Engineer: The target is an ABM domain-containing protein from Actinomycetes: MSTLVTAELFAQPGRGDDVAQLLLDILGESLKHEGCEDIRILRDQNDPDHVTGLTQWTEAHHYTDYLAWRTERGFTATFEAMLTRPLVLHYYDELYHGQGVAARNEQA

The starting binder is a nanobody: QVQLQESGGGLVQPGGSLRLSCAASGDIRSFYLMGWYRQSPGKQRELVATISRSGNPSHVYSVKGRFTISRENAKNAWYLQMNSLKPEDTGVYYCHAFSRGSPNSWGQGTQVTVSS

Co-folded model of the target and the binder:
């Protein structure tokens, strides 16, 4: 059963674009990590310095292994120097996943 | 592998000024974060100031208003202008870079001594 993980990033004032660009630059490596199923990078419409990685993994340990891999290479600590607080993690069980008519209604 | 070289340290009296320079072996426009850290004897290395890829500067509270980080893309360098120096600013100052291929690149350090 897939696990969804949000990593909320609260950039220092004016650094939201820098944080977002860094995430976009490393995205290819992240997508290739074992167990990674989907990644979305989100910006809060009401706070340009609030960026969130919405990620989906085969199992929760895949994300914790991925984060450990980043941390061992020094990315996590240096990345957090751009933030007002450490990244905020939440792990979710998916209670429901449905596809709306708009998403199905392409040219099928 | 990014190579960093500091310069500009020295001995100065309280209230004086110094300008530290960090020269990088790579194109700093591709760096995510460029910074200055310092280490006093017997203490851990601590952050002083950073400047982001977009040029957004940030300074720790203890140096805000006295120190200014800046960068010069054409010279692949960034700087720390230190004004109104105090004895507590004494330490070894290191430049640091976060690049795509090198998450932690450090210079060798330059001594700053603020003493009468």
């Amino acid at each position: 059963m897939s696990t969804l993980v949000t990593a909320e990033l609260f950039a220092q004032p004016g650094r939201g674009d820098d944080v977002a660009q860094l995430l976009l630059d490393i995205l290819g490596e992240s997508l290739k990590h074992e167990g990674c199923e989907d990644i979305r990078i989100l910006r809060d419409q009401n706070d340009p310095d609030h960026v969130t990685g919405l990620t989906q993994w085969t199992e929760a340990h895949h994300y914790t292994d991925y984060l450990a891999w980043r941390t061992e290479r020094g990315f996590t600590a240096t990345f957090e120097a751009m933030l007002t607080r450490p990244l905020v993690l939440h792990y979710y069980d998916e209670l429901y996943h449905g596809q709306g008519v708009a998403a199905r209604n392409e040219q099928a | 592998q990014v190579q960093l070289q500091e310069s500009g340290g020295g001995l100065v009296q309280p209230g004086g000024s110094l300008r530290l320079s960090c020269a990088a072996s790579g194109d700093i426009r591709s760096f995510y974060l460029m910074g200055w850290y310092r280490q006093s004897p017997g203490k851990q290395r601590e952050l002083v100031a950073t400047i982001s890829r977009s040029g957004n500067p940030s300074h720790v509270y203890s140096v805000k208003g006295r120190f200014t980080i800046s960068r010069e893309n054409a010279k692949n360098a960034w700087y720390l202008q230190m004004n109104s120096l105090k004895p507590e600013d004494t330490g070894v100052y290191y430049c640091h870079a976060f690049s795509r291929g090198s998450p932690n690149s450090w210079g060798q350090g330059t001594q700053v001594t603020v003493s009468s």

How does it sit?

Analyst: It lies across two target helices and a neighboring loop. Its CDR2 hydrogen-bonds to the target's P13, R15 and D18, while binder Y32 and R53 engage target D25. Binder L33 and F98 cover a hydrophobic patch that includes the target's L22, F75 and M82. Numbering is sequential along each chain, with no antibody scheme. All structures and changes in binding here are predictions, not measurements.

Engineer: The first step is S58Q, in the binder's CDR2, where serine only grazes the target's Q12 and R15. What happens?

Analyst: It outperforms the start in silico and becomes the running best. Glutamine rests against both residues and hydrogen-bonds to the backbone of target P13. Its extra length probably closes a gap.

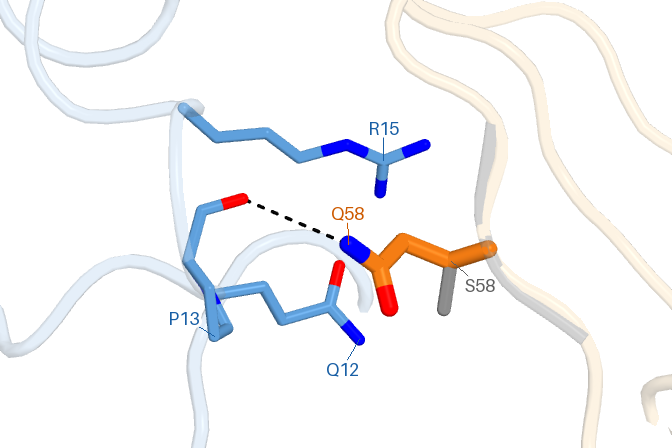
S58Q beside target Q12, P13 and R15, with the old side chain gray, the new one orange and target residues blue. Each close-up shows one of several predicted models, with close polar atoms joined by dashes; only those that persist from model to model count as bonds in the text.

Engineer: What about F98D with N104Q, in CDR3? F98 lies against target L22, F75 and T78, and N104 hydrogen-bonds to target T78 and the G74 backbone.

Analyst: The pair is expected to be a much weaker binder. No reliable pose emerges. A charge on the hydrophobic patch is a plausible cause, but this step cannot separate the replacements.

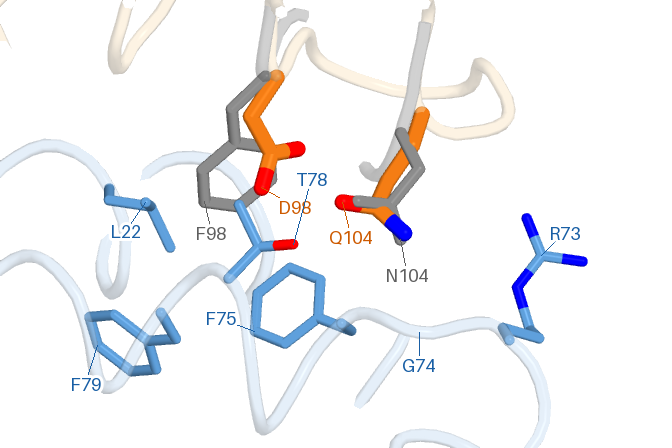
F98D and N104Q overlaid on the earlier pose, near target L22, G74, F75 and T78.

Engineer: Now S52D with N56H, in CDR2. S52 touches target R15 and hydrogen-bonds to D18; N56 bonds to target R15 and the P13 backbone.

Analyst: This underperforms badly in silico, and its placement is uncertain. Aspartate may repel target D18, or histidine may not fit the hydrogen bonds that asparagine makes.

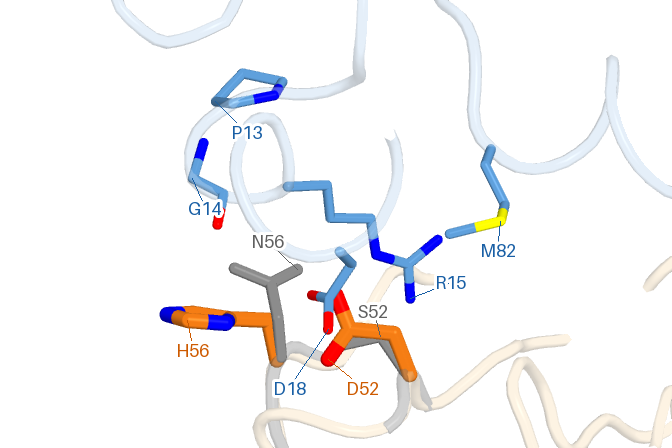
S52D and N56H overlaid on the earlier pose, near target P13, R15 and D18.

Engineer: And I51M with Q58E? I51 just brushes target R15, while Q58 contacts target Q12, R15 and the P13 backbone.

Analyst: That is expected to be a weaker binder than the running best. Methionine stays marginal. Glutamate still meets Q12 and R15 but loses the P13 bond, presumably because it has no side-chain hydrogen to donate. CDR3 contacts also shift, with binder N104 losing its hydrogen bonds, so the cause is unsettled.

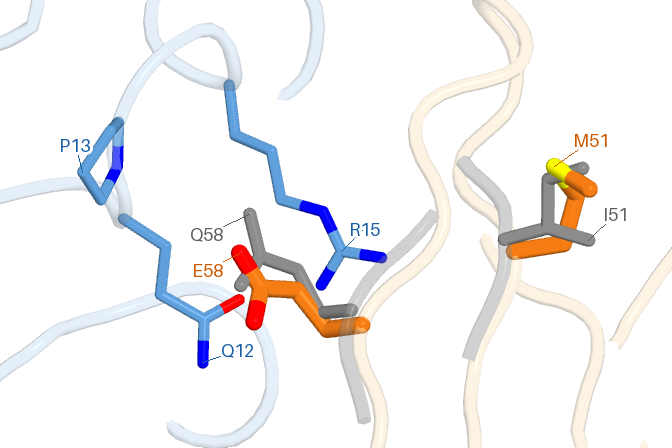
I51M and Q58E with target Q12, P13 and R15.

Engineer: In CDR3, take R100L with G101S. R100 leans on target D25, and G101 has no lasting contact.

Analyst: Together they outperform the running best in silico, and both are carried forward. L100 meets target F75, while S101 stays free of the target. Binder L33, F98 and P103 gain contacts around the target's R73 to T78, though a few contacts elsewhere go. Leucine may suit the aromatic neighbor and serine may steady the loop; neither can be credited alone.

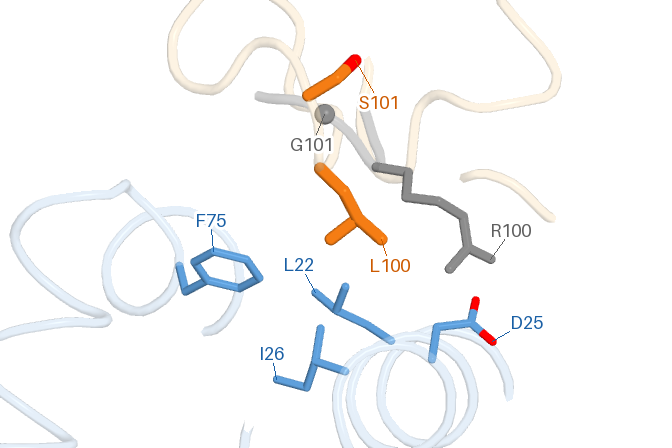
R100L and G101S with target L22, D25, I26 and F75.

Engineer: How does S52W fare? The serine sits against target D18 and hydrogen-bonds to it.

Analyst: It is expected to be a far weaker binder. Tryptophan touches more of the target, namely Q12, R15, D18, V19 and M82, but the serine's bond disappears. Binder T50 also loses its bonds to R15, and binder S54 its backbone bond to D18. The bulky ring seems to pry the polar network apart.

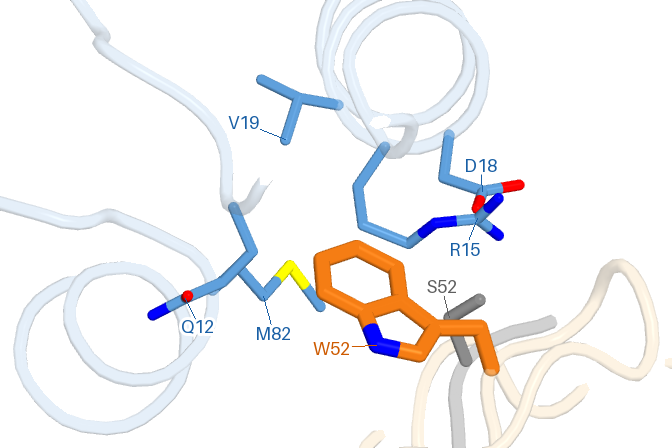
S52W among target Q12, R15, D18, V19 and M82.

Engineer: Consider L33F in CDR1 with S52E. L33 contacts target T78 and M82, and S52 has its bond to target D18.

Analyst: In silico they underperform by a wide margin, without a dependable pose. Glutamate would bring bulk and like charge toward D18, and phenylalanine might crowd the helix. Either could be responsible.

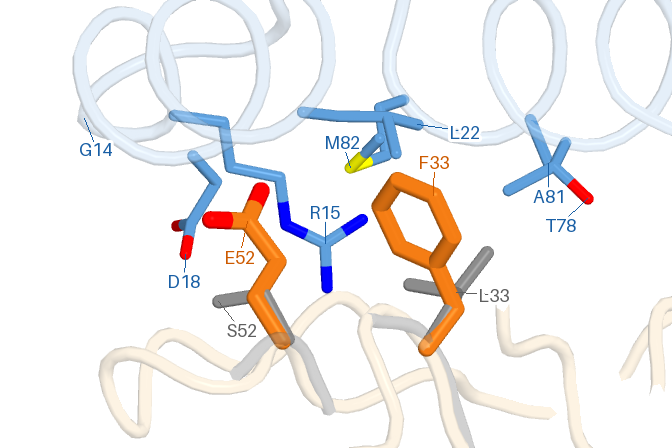
L33F and S52E overlaid on the earlier pose, near target D18, T78 and M82.

Engineer: What does F98D do alone? The ring currently touches target L22, G74, F75 and T78.

Analyst: A much weaker binder is expected. The nanobody adopts a different pose, where aspartate touches target F75 and forms a salt bridge with R73, but lies near the like-charged E29. The ring probably helps anchor the original pose, and a salt bridge does not make up for it.

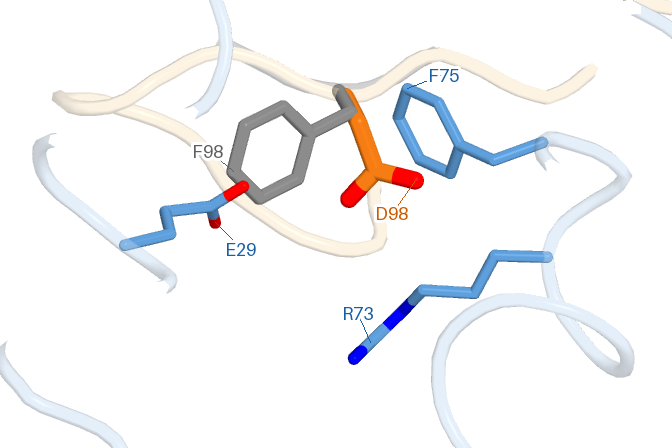
F98D with the old binder overlaid on the new pose, near target E29, R73 and F75.

Engineer: Next come Y32V and L33Y. Y32 rests on target L22 and D25 and hydrogen-bonds to D25; L33 meets target T78 and M82.

Analyst: The variant underperforms severely in silico. Its position cannot be modelled with confidence. Valine lacks tyrosine's reach and hydroxyl, while position 33 grows bulkier, so both sides of CDR1's fit may suffer.

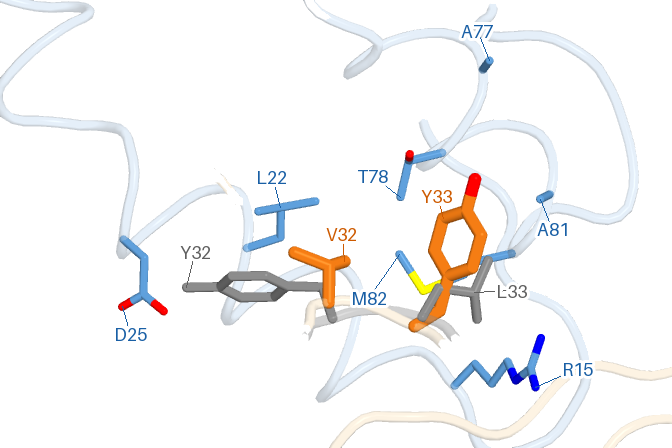
Y32V and L33Y overlaid on the earlier pose, near target L22, D25, T78 and M82.

Engineer: And I51Y with F98M? I51 is at the fringe of target R15, and F98 covers target L22, G74, F75 and T78.

Analyst: This is expected to be a weaker binder. Y51 remains peripheral. Methionine contacts target T78 and A81, leaving L22, G74 and F75. A flexible chain may fill this space less well than a flat ring, although I51Y could contribute.

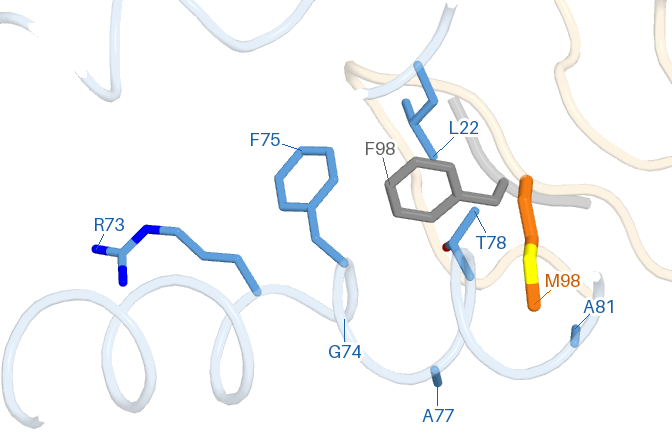
F98M with target L22, G74, F75, T78 and A81.

Engineer: Take S52T with P103K. S52 bonds to target D18, and P103, in CDR3, touches target R73.

Analyst: The combination is expected to be a stronger binder and becomes the running best. Threonine keeps the D18 bond and adds contact with target R15 and M82. Lysine touches target R73 and F75. Either replacement could account for the gain.

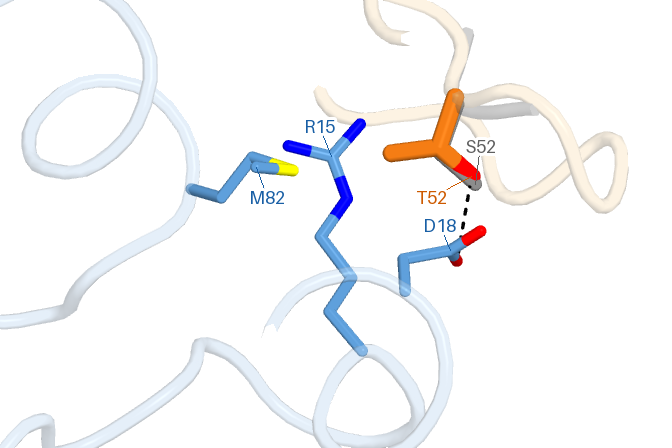
S52T with target R15, D18 and M82.

Engineer: What if T52S restores the serine? Threonine has the D18 bond plus those contacts with target R15 and M82.

Analyst: It performs about equally in silico, so T52 stays. Serine keeps only the D18 interaction, suggesting that the small hydroxyl matters more than the added methyl. That points to P103K for the previous gain. Lysine's hydrocarbon stem may suit target F75, or removing proline may relax the loop; the contacts do not settle it.

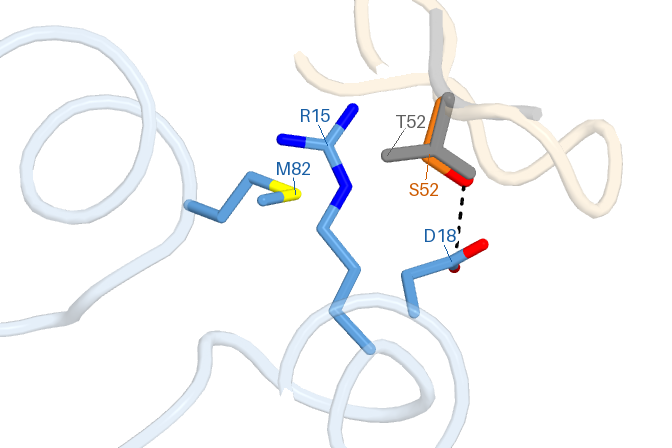
T52S with target R15, D18 and M82.

Engineer: How about L33Y by itself? Leucine sits against target T78 and M82.

Analyst: It underperforms heavily in silico. Tyrosine touches target T78 and A81 but leaves M82, and binder F98 loses target G74. The ring appears too large for the space leucine fills. This replacement could alone explain the earlier result with Y32V.

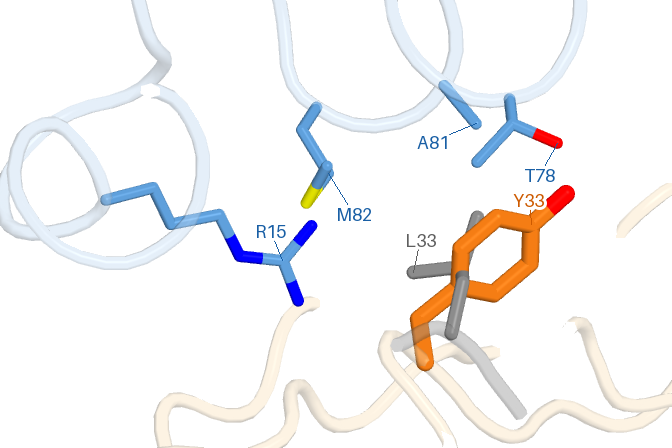
L33Y with target R15, T78, A81 and M82.

Engineer: Now T52W with N56T. T52 contacts target R15, D18 and M82, and N56 hydrogen-bonds to target R15.

Analyst: Expect a far weaker binder, with no trustworthy pose. Tryptophan at 52 is already disruptive alone, so this says little about threonine at 56.

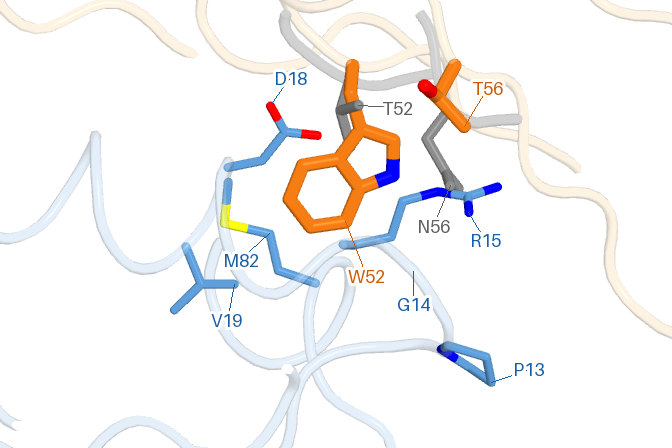
T52W and N56T with target P13, R15, D18 and M82.

Engineer: What of L100I, where leucine touches target F75?

Analyst: It comes out roughly level in silico, and L100 stays. Isoleucine reaches target L22, D25 and I26 as well as F75. Either branched hydrophobic chain seems adequate, and touching more residues brings no clear benefit.

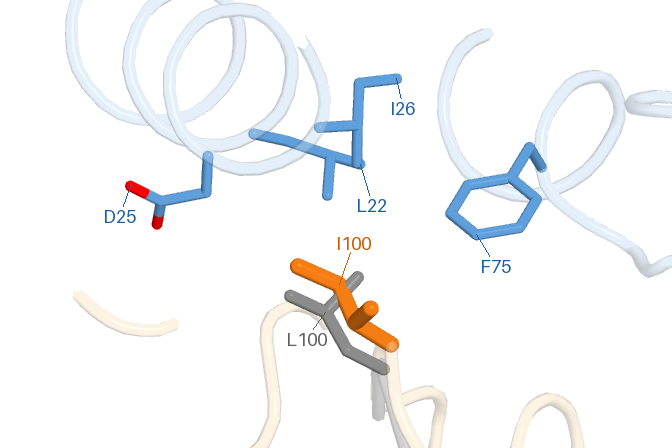
L100I with target L22, D25, I26 and F75.

Engineer: And Y32V with L100G? Y32 lies on target L22 and bonds to D25, while L100 meets target F75.

Analyst: They greatly underperform the running best in silico. No convincing pose forms. Both replacements shrink side chains, probably leaving hydrophobic surface uncovered, and valine cannot supply the D25 bond. Their shares of the loss are unknown.

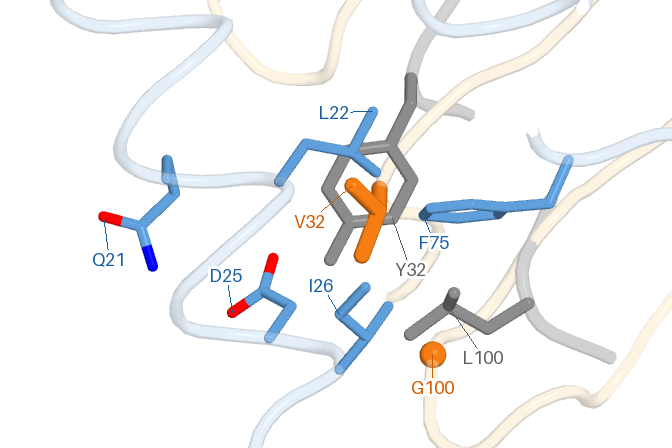
Y32V and L100G with target L22, D25, I26 and F75.

Engineer: Consider Y32N with T52Y. Y32 engages target L22 and D25; T52 bonds to target D18 between R15 and M82.

Analyst: This is expected to be a much weaker binder, and the pose is unresolved. Asparagine may be too short to replace the ring, and tyrosine at 52 may crowd CDR2 as tryptophan seems to.

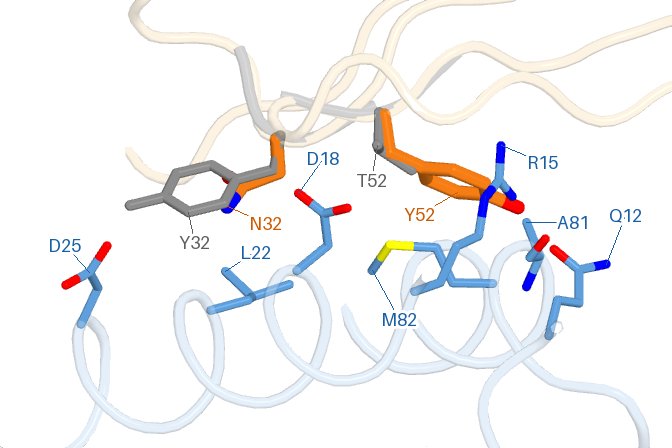
Y32N and T52Y overlaid on the earlier pose, near target R15, D18, L22 and D25.

Engineer: What about F98Y? Phenylalanine now contacts target G74, F75 and T78.

Analyst: It underperforms in silico. Tyrosine keeps F75 and T78 but loses G74, and its hydroxyl finds no hydrogen bond to the target. A polar tip may sit poorly on this patch.

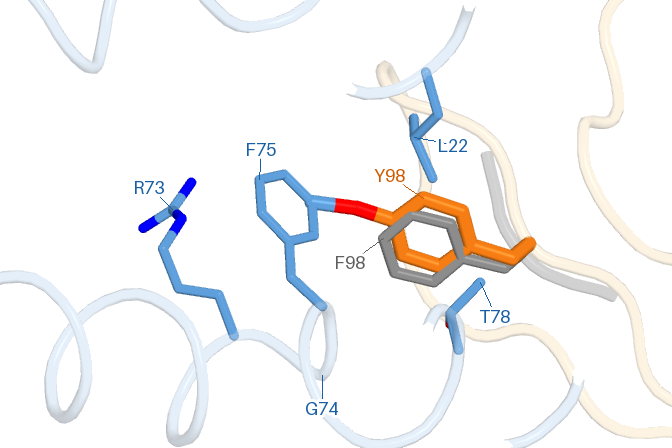
F98Y with target L22, R73, G74, F75 and T78.

Engineer: Which design comes out best overall?

Analyst: The one carrying S52T, S58Q, R100L, G101S and P103K. It has a confidently modelled interface and is expected to be a much stronger binder than the start.

Its sequence is: QVQLQESGGGLVQPGGSLRLSCAASGDIRSFYLMGWYRQSPGKQRELVATITRSGNPQHVYSVKGRFTISRENAKNAWYLQMNSLKPEDTGVYYCHAFSLSSKNSWGQGTQVTVSS

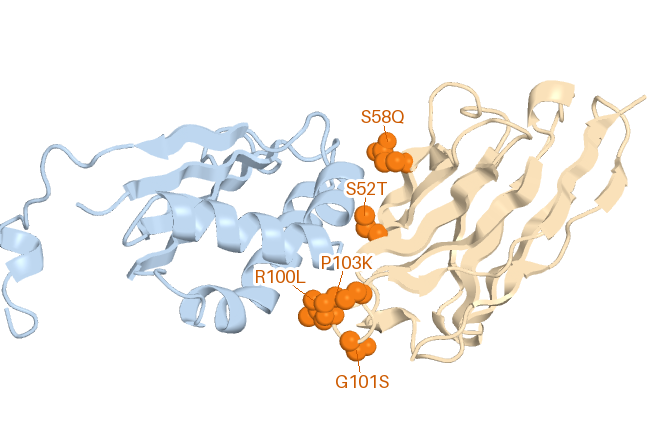
The whole final complex, with the target pale blue, the binder pale orange and side chains that differ from the start as orange spheres.

Engineer: So what does this target want from a binder?

Analyst: Around target R15 and D18, the predictions favor a compact hydrogen-bonding network from binder T50, S54, N56 and a serine or threonine at 52. Glutamine at 58 extends the contact to target Q12. Binder Y32 and R53 hold target D25, though Y32 is never replaced alone and R53 never at all.

On the hydrophobic side, they favor leucine at binder 33 against target T78 and M82, and phenylalanine at 98 against target G74, F75 and T78. Leucine or isoleucine at 100, in a loop with S101, and lysine at 103 also meet target F75.

They disfavor tryptophan at 52, tyrosine at 33, and charge or a hydroxyl at 98. Acids or tyrosine at 52 and smaller residues at 32 also look unfavorable, but only from paired replacements. Extra contacts do not appear to pay when they cost the existing hydrogen bonds.